Minibinder design against an MmcQ/YjbR family DNA-binding protein from Propionibacteriales

Target sequence: MSDSAPSTTELIMDLLARVRRICHSLPEVTERGDDTIAFSVHGRGFAVFWPDWFSDPRPSVWCKAPPGVQEELIEADPERFFRPAWHSRFGWIGVRLEPPPAPDDWSELTAMLETAYRLVAPKKLTRQPPPRE

Starting binder: EIRVAPNGRPATAEEVAFLLRELARNRRAGVRLEYDPATGKVEVILPEDADLNNPFIAENLPDGRVRIILVVDGKRFVFEVASPEELLRLARQ

A model of the two together, with the target as the first chain:
């Protein structure tokens, strides 16, 4: 079986489209930017898509994680998870999107983005989790 | 000398003024720059409540320059300064 490999730009656009779909499935999410894409709910950021990074040109998502989860994820899979370049004790985690995530990895990222959203969203939005459409 | 990336041209006076204002804003928000004499590198230390929609990032380049990356409203602004010492001097302005 032979696969046609997309260009780097096509890969990045596809990855962004998938991250967008996940984030906008959540209530009242907005996005900002055209180089990096930041996702927020009521002005509180929970995730940022990076198409590249100077020292690591692979696309990634940086998102908020619960206390202690950052260290656990990096220890379990340092190929996929890293500390973002922000040198922070926030617990944000970086998720590499190259090589492109497998379906189970997309399911994991979806859950991570939902968790990031809930960590910052106003209480009224988190007391009634968004219904599955 | 302060340059803009990726093209490497010298920063204009307006771009330098912008960088200085952003350094001051980040300092007031609790962002610190620390120099490690053992490695000769500068590190950005973020406060617990840092605004991650507008990150301030410094990368130490192999040739001794420091790349400064600012994201403001999803727009990336990238400067390069000659050394960690130069960055620290600018940040004290």
């Amino acid at each position: 079986m032979s696969d046609s490999a997309p260009s780097t730009t096509e890969l990045i656009m596809d990855l962004l489209a998938r991250v967008r779909r996940i984030c906008h499935s959540l209530p009242e999410v907005t996005e900002r930017g055209d180089d990096t894409i930041a996702f927020s709910v009521h002005g509180r950021g929970f995730a940022v898509f990076w198409p590249d990074w100077f020292s690591d040109p692979r696309p990634s998502v940086w998102c908020k994680a619960p206390p202690g989860v950052q260290e656990e994820l990096i220890e379990a899979d340092p190929e996929r998870f890293f500390r973002p370049a922000w040198h922070s004790r926030f617990g944000w985690i970086g998720v590499r999107l190259e090589p492109p995530p497998a379906p189970d990895d997309w399911s994991e990222l979806t859950a991570m983005l939902e968790t990031a959203y809930r960590l910052v969203a106003p209480k009224k939005l988190t007391r009634q989790p968004p219904p599955r459409e | 000398e302060i340059r803009v990336a990726p093209n490497g041209r010298p920063a204009t006076a307006e771009e330098v003024a912008f960088l200085l204002r952003e350094l001051a804003r980040n300092r007031r928000a609790g962002v610190r720059l620390e120099y490690d004499p053992a490695t000769g590198k500068v590190e950005v230390i973020l406060p617990e409540d840092a605004d991650l929609n507008n990150p301030f990032i410094a990368e130490n380049l192999p040739d001794g320059r420091v790349r400064i990356i600012l994201v403001v409203d999803g727009k990336r602004f990238v400067f390069e300064v000659a050394s960690p010492e130069e960055l620290l001097r600018l940040a004290r302005q």

All structures and effects described here come from computational prediction, and none has been confirmed by experiment.

Round 1. The binder mutations E48R, L52S, I57T and R76T together score below the starting design. Positions 48 and 52 lie in a loop, and 57 and 76 in strands 4 and 6. Neither sequence can be placed reliably on the target, so there are no contacts to explain the difference. The start remains the incumbent, the best design so far.

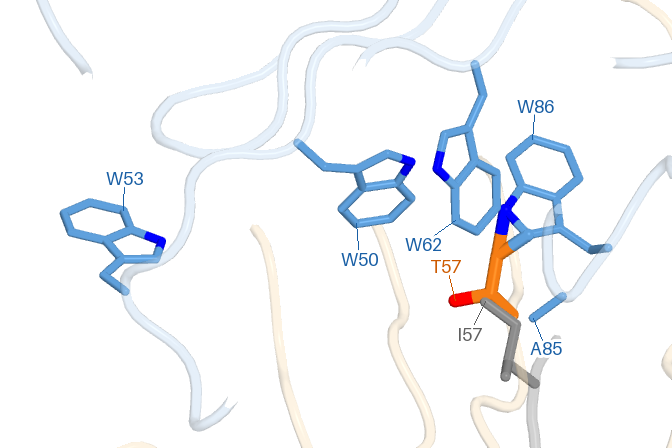
I57T with target W50, W53, W62, A85 and W86; close-ups show the old side chain in gray, the new one in orange and target residues in blue. Throughout, dashed lines are the polar contacts of just the one model drawn; the discussion ignores those that don't recur across predictions.

Round 2. V71I in strand 5 and G74R in the following loop make a poorer predicted binder. Both add bulk and one adds charge, but the binding mode is still undefined and the cause cannot be traced. Neither is kept.

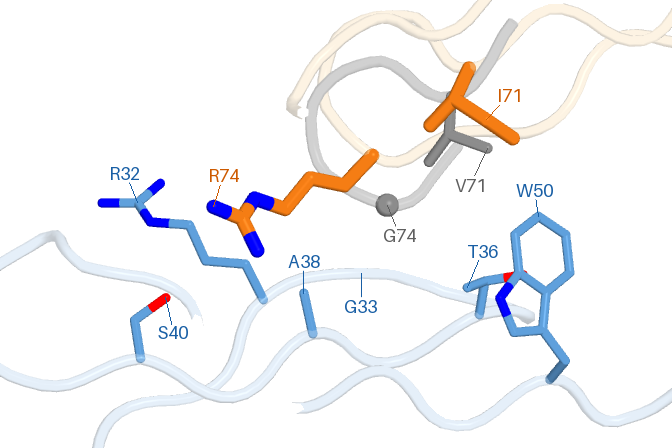
G74R and V71I with target R32, G33, T36 and W50.

Round 3. With L46I, E48D, L52F and P55Y, predicted binding is far stronger. A well-defined complex now appears. In the binder's loop, I46 rests against target W86 and shares a backbone hydrogen bond with H87. Binder D48 hydrogen-bonds through its backbone to target K64, bonds to the backbone of R89 and lies against F90. Binder F52 nestles among target G45, V48, W86 and W92, while Y55 in strand 4 also meets W86. Aromatic rings plausibly suit this tryptophan-rich surface, though no single mutation can be credited. All four enter the new incumbent.

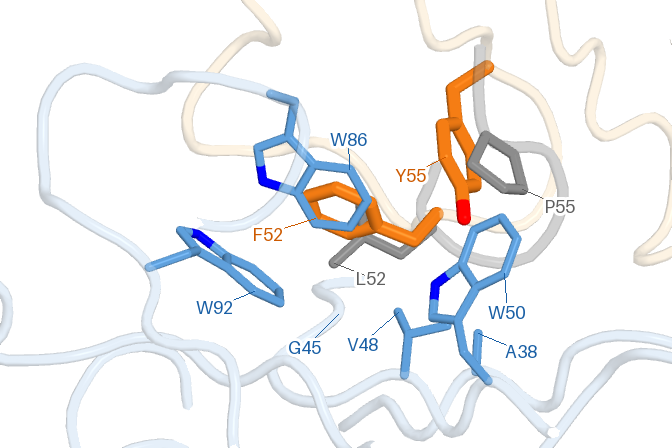
L52F and P55Y with target G45, V48, W86 and W92, the old binder overlaid on the new pose.

Round 4. A50V, F52I, E59L and V71E have a large negative predicted effect. The complex is no longer reliably modelled. F52I removes the ring next to target W86 and W92, and E59L removes a strand 4 carboxylate that hydrogen-bonds to target W53 and S55. A50V adds branching where the binder's backbone bonds to target G45, and V71E brings charge near target T36 and W50. Any of these could contribute, and the set is dropped.

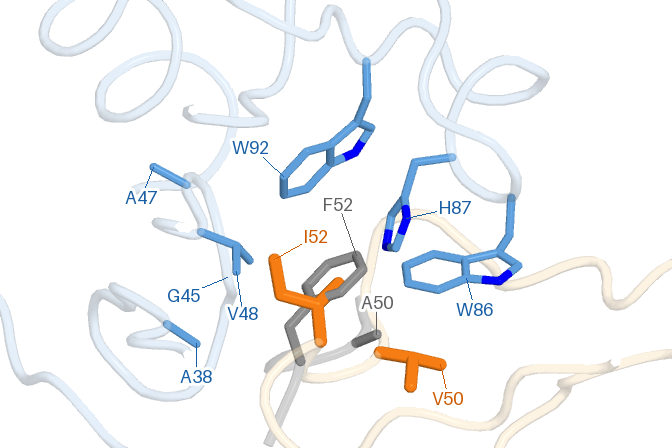
F52I and A50V with target G45, V48, W86 and W92.

Round 5. D73E is predicted to be harmless, scoring about level with the incumbent. The binder's loop aspartate only grazes target R32, G33 and D34, whereas the longer glutamate reaches R32 for a salt bridge. Binder I69 also gains contact with target F54, but the backbone bond from binder A50 to target G45 disappears. These changes may cancel out, and D73 stays.

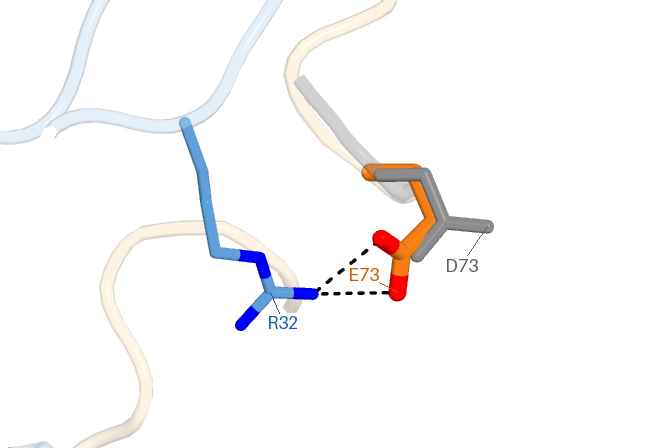
D73E with target R32.

Round 6. N53D scores below the incumbent. This binder loop residue already touches target R32, and aspartate adds a salt bridge to it. Binder D48 also pairs with target K64, and binder I69 meets target F54. However, binder A50 loses its backbone bond to target G45, and binder K75 its salt bridge to target D34. The new charge pairs apparently do not repay those losses, so N53 is retained.

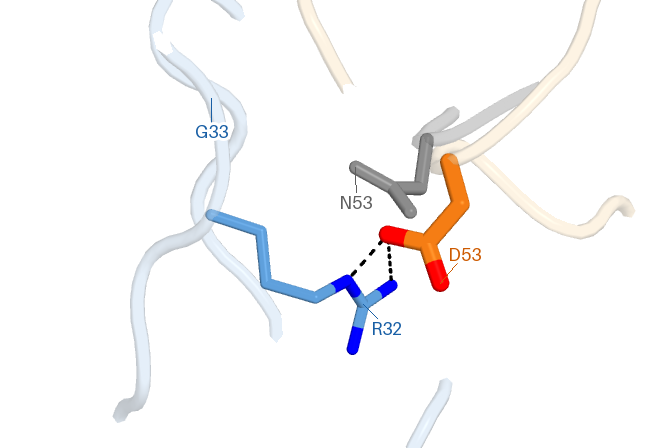
N53D with target R32 and G33.

Round 7. The combination I46P, A50S, Y55E and R76E is predicted to be very harmful. No dependable binding mode survives. Proline lacks the amide hydrogen, which could disturb binder position 46's backbone pairing with target H87, and Y55E replaces a ring against target W86 with a charge. R76E reverses the charge of a binder residue that forms salt bridges with target D35 and D52. These effects, and that of A50S beside target G45, cannot be separated here. The incumbent stands.

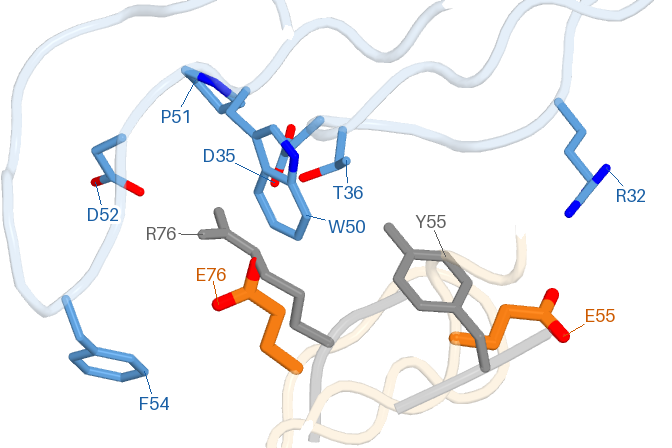
R76E and Y55E with target D35, T36, W50 and D52.

Round 8. A50R, E59I, D73L and V78I give a much poorer predicted binder, with no trustworthy placement on the target. A50R puts a long cation near target R44, and E59I gives up the side-chain hydrogen bonds to target W53 and S55. D73L removes an acid near target R32, while V78I enlarges a strand 6 residue lying against target F54. The responsible mutation is unclear, and all are discarded.

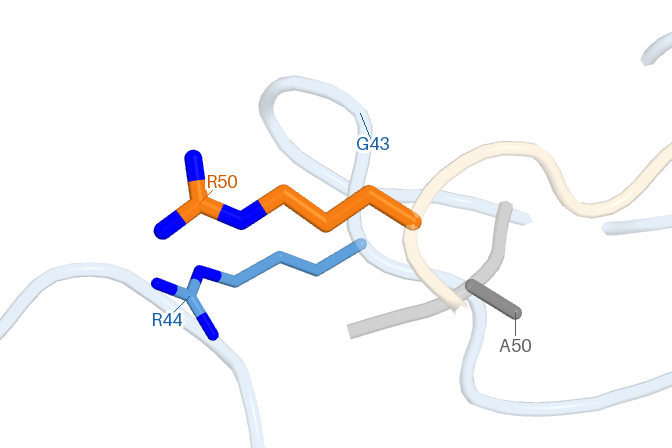
A50R with target G43 and R44.

Round 9. R76E alone scores far below the incumbent. The binder's arginine lies along target D35, T36 and W50, forms salt bridges with D35 and D52, and hydrogen-bonds to the D52 backbone. With glutamate, the modelled complex loses its definition. An acid cannot replace those salt bridges and is probably repelled by the aspartates. This mutation would be enough to account for round 7, and R76 stays.

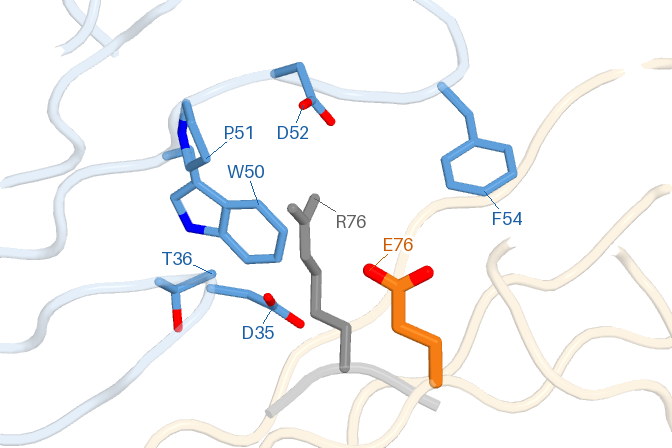
R76E with target D35, T36, W50 and D52, the variant overlaid on the earlier design's pose.

Round 10. F56H has a positive predicted effect. Neither side chain at this strand 4 position makes a consistent contact with the target. Binder I69 gains contact with target F54, but that also happens in rounds 5 and 6 without benefit. The contacts therefore do not explain the gain, which may arise within the binder's own fold. H56 joins the incumbent.

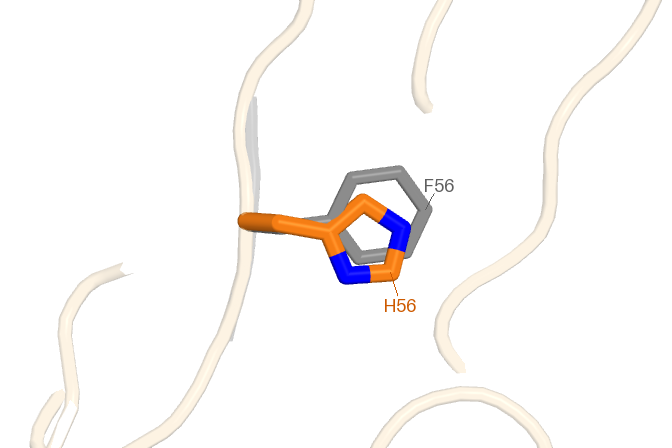
F56H, with no target residue close enough to be drawn.

Round 11. Predicted binding is much weaker with V44Y, F52Y, I57F and V71H. The binder's position becomes uncertain. Its V44, in strand 3, pairs backbones with target H87, its F52 occupies a largely nonpolar site, and its I57 sits among target W50, W53, W62, A85 and W86. Every mutation enlarges a side chain, including V71H near target T36 and W50, so crowding is a plausible cause. None is adopted.

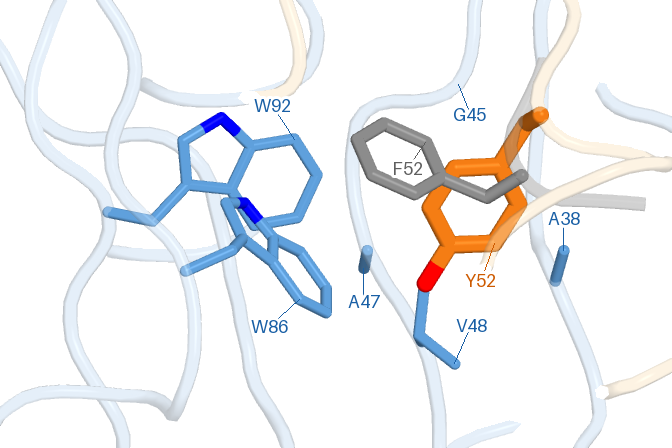
F52Y with target G45, V48, W86 and W92, the variant overlaid on the earlier design's pose.

Round 12. V71F makes a far poorer predicted binder. The ring presses against target T36 and W50, which valine only brushes, and binder D48 and D51 gain contacts with target K64 and G43, respectively. But binder G74 loses its backbone bonds to target D35 and T36, and binder K75 no longer rests on target D34. The extra bulk seems to push this binder loop away, a cost that the added contacts do not offset. V71 remains.

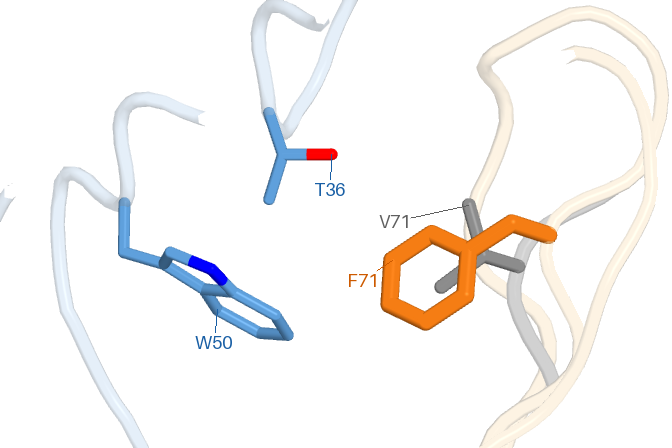
V71F with target T36 and W50.

Round 13. G74F and K75Y together score far below the incumbent and leave no credible complex. Binder G74 bonds to the backbone of target D35 and T36, a close approach that may depend on glycine's small size and flexibility. K75Y, in strand 6, also removes the charge that pairs with target D34. Either could be costly, and both are rejected.

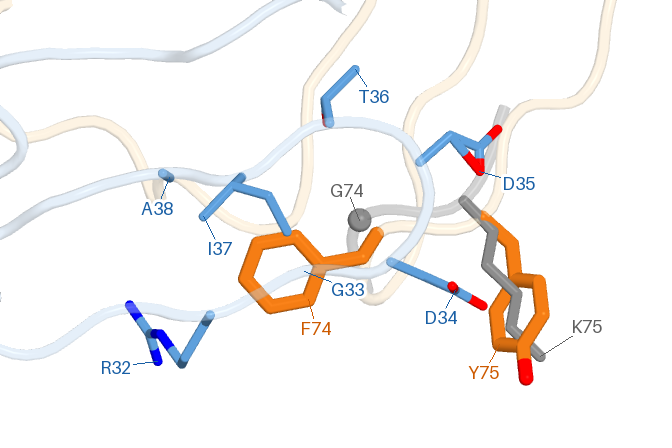
G74F and K75Y with target D34, D35 and T36.

Round 14. E43S and V72I are predicted to be helpful. In strand 3, binder E43 touches and hydrogen-bonds to target H87, whereas serine makes only glancing contact. Position 72, in strand 5, has no regular target contact before or after. The contacts offer no explanation for the gain, though the glutamate's hydrogen bond appears dispensable. Both mutations are carried into the incumbent.

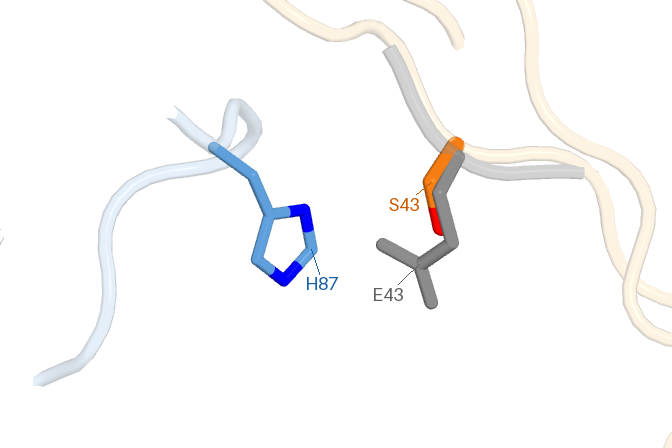
E43S with target H87.

Round 15. The predicted effect of R67M and G74Y is strongly negative, and the binding mode is unresolved. Binder R67, in strand 5, lies against target F54, and binder G74 hydrogen-bonds to target D35 and T36. As in round 13, a ring at position 74 may obstruct that approach, but R67M could share the blame. The incumbent is unchanged.

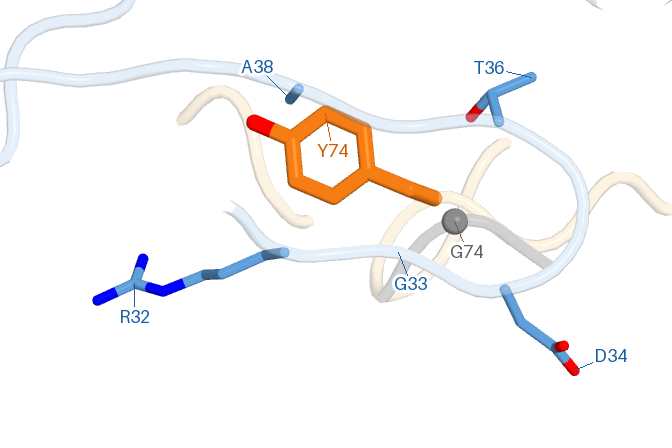
G74Y with target R32, G33, D34 and T36.

Round 16. I46V, Y55H, A58R and R76Y yield much weaker predicted binding. The binder no longer settles convincingly on the target. Its positions 46 and 55 both shrink beside target W86, and A58R introduces a long side chain where alanine skims target A85. Tyrosine at 76 cannot form salt bridges with target D35 and D52, making it a likely contributor given round 9. The set is dropped.

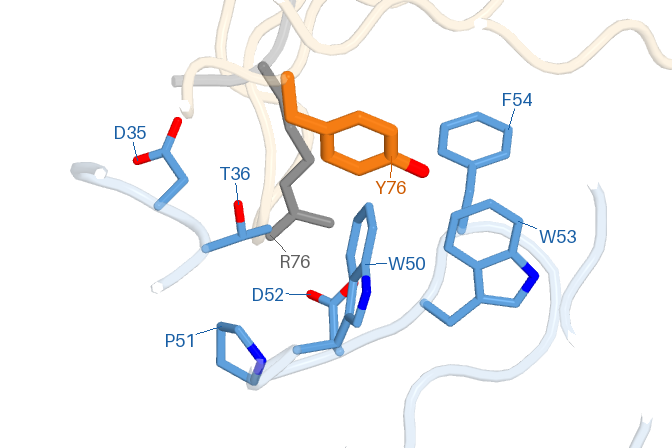
R76Y with target D35, T36, W50 and D52.

Round 17. D49Q, E59H, R67A and I69F are predicted to be highly harmful, again without a reliable complex. Binder D49 is only loosely in touch with target G43 and R44. The other mutations all affect the patch formed by target W53, F54 and S55: E59H changes a hydrogen-bonding group, R67A removes a side chain from F54, and I69F adds bulk against W53 and F54. Disruption of this patch is a reasonable but unproven cause. None is kept.

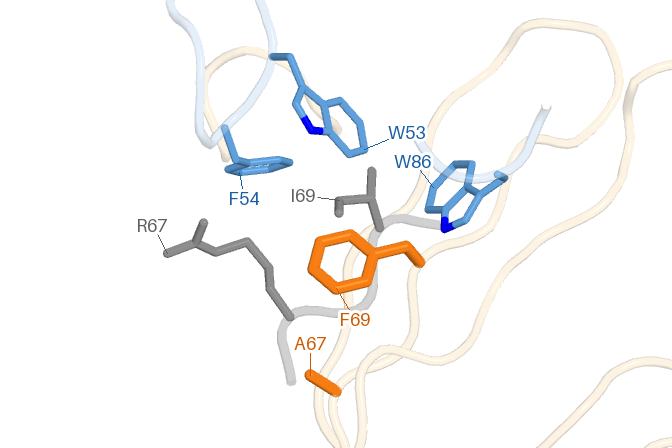
I69F and R67A with target W53, F54 and W86.

Round 18. The variant with N53Q and Y55F scores below the incumbent. Binder Q53 adds a hydrogen bond to target R32, and binder F55 touches target W50 as well as W86. Binder E59 gains a hydrogen bond to target W53, while binder G74 loses one to target T36. As in round 12, a loosened loop at position 74 may outweigh added contacts, although the two mutations are not separated. N53 and Y55 stay.

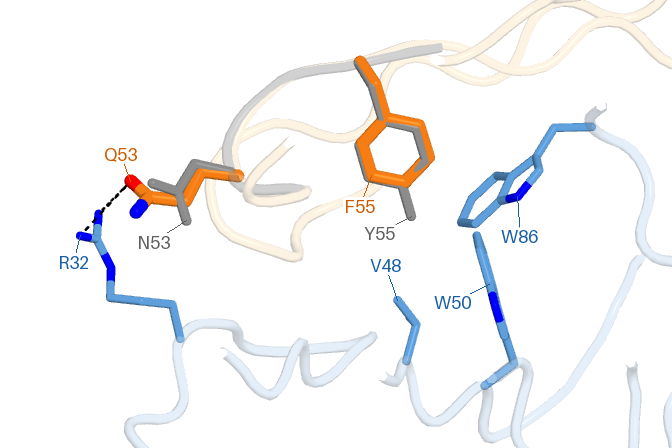
Y55F and N53Q with target R32, V48, W50 and W86.

Round 19. R76S has a large negative predicted effect, and the complex again becomes uncertain. Serine is neutral and too short to reproduce the arginine's contacts with target D35, T36, W50 and D52. Repulsion is thus probably not the whole explanation for round 9: losing the arginine is itself enough. R76 is retained.

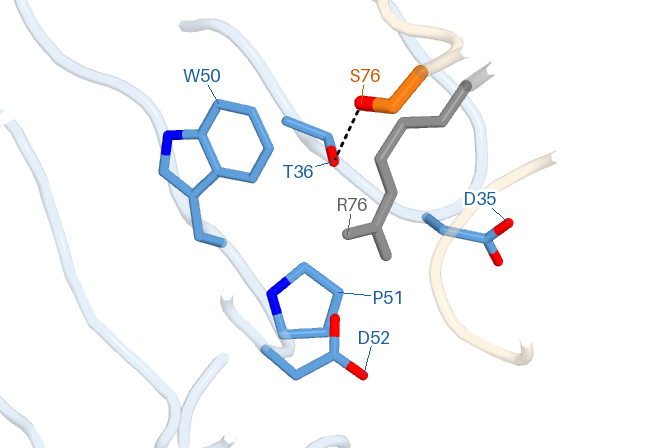
R76S with target D35, T36, W50 and D52.

The best design is the incumbent from round 14, carrying E43S, L46I, E48D, L52F, P55Y, F56H and V72I. It scores far above the start, and its interface is predicted with confidence.

Final binder: EIRVAPNGRPATAEEVAFLLRELARNRRAGVRLEYDPATGKVSVIIPDDADFNNYHIAENLPDGRVRIILVIDGKRFVFEVASPEELLRLARQ

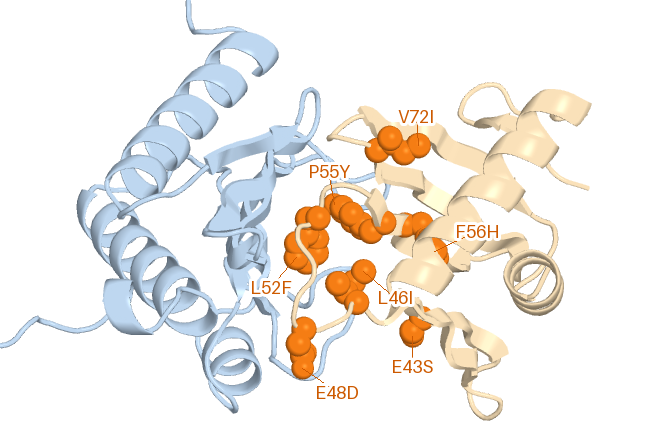
The final complex, with the target in pale blue, the binder in pale orange and side chains that differ from the start as orange spheres.

The predictions favor a binder that covers the target's aromatic surface with well-fitted hydrophobic side chains. Binder I46, F52 and Y55 gather around target W86, with F52 also reaching V48 and W92, and binder I57 sits among the target's tryptophans. Binder R67, I69 and V78 cover target F54, while binder E59 supplies a polar partner for target S55 beside W53. These positions are only mutated in combination, so their individual preferences remain tentative.

At the polar edges, the clearest predicted requirement is arginine at binder position 76, facing target D35 and D52. The favored design also has acids at binder positions 48 and 73, paired with target R89 and R32. Its backbone matters too: binder V44 and I46 bond to target H87, binder A50 to target G45, and binder G74 to target D35 and T36. Small residues at 50 and 74, and a modest one such as valine at 71, appear to suit these close approaches.

The predictions argue against replacing binder R76, putting a ring at 71 or an acid at 53, and, less certainly, enlarging G74. An added salt bridge or hydrophobic contact brings no predicted gain in the rounds where it comes with lost backbone hydrogen bonds. Positions with little or no target contact remain worth varying, as F56H and the E43S and V72I pair show.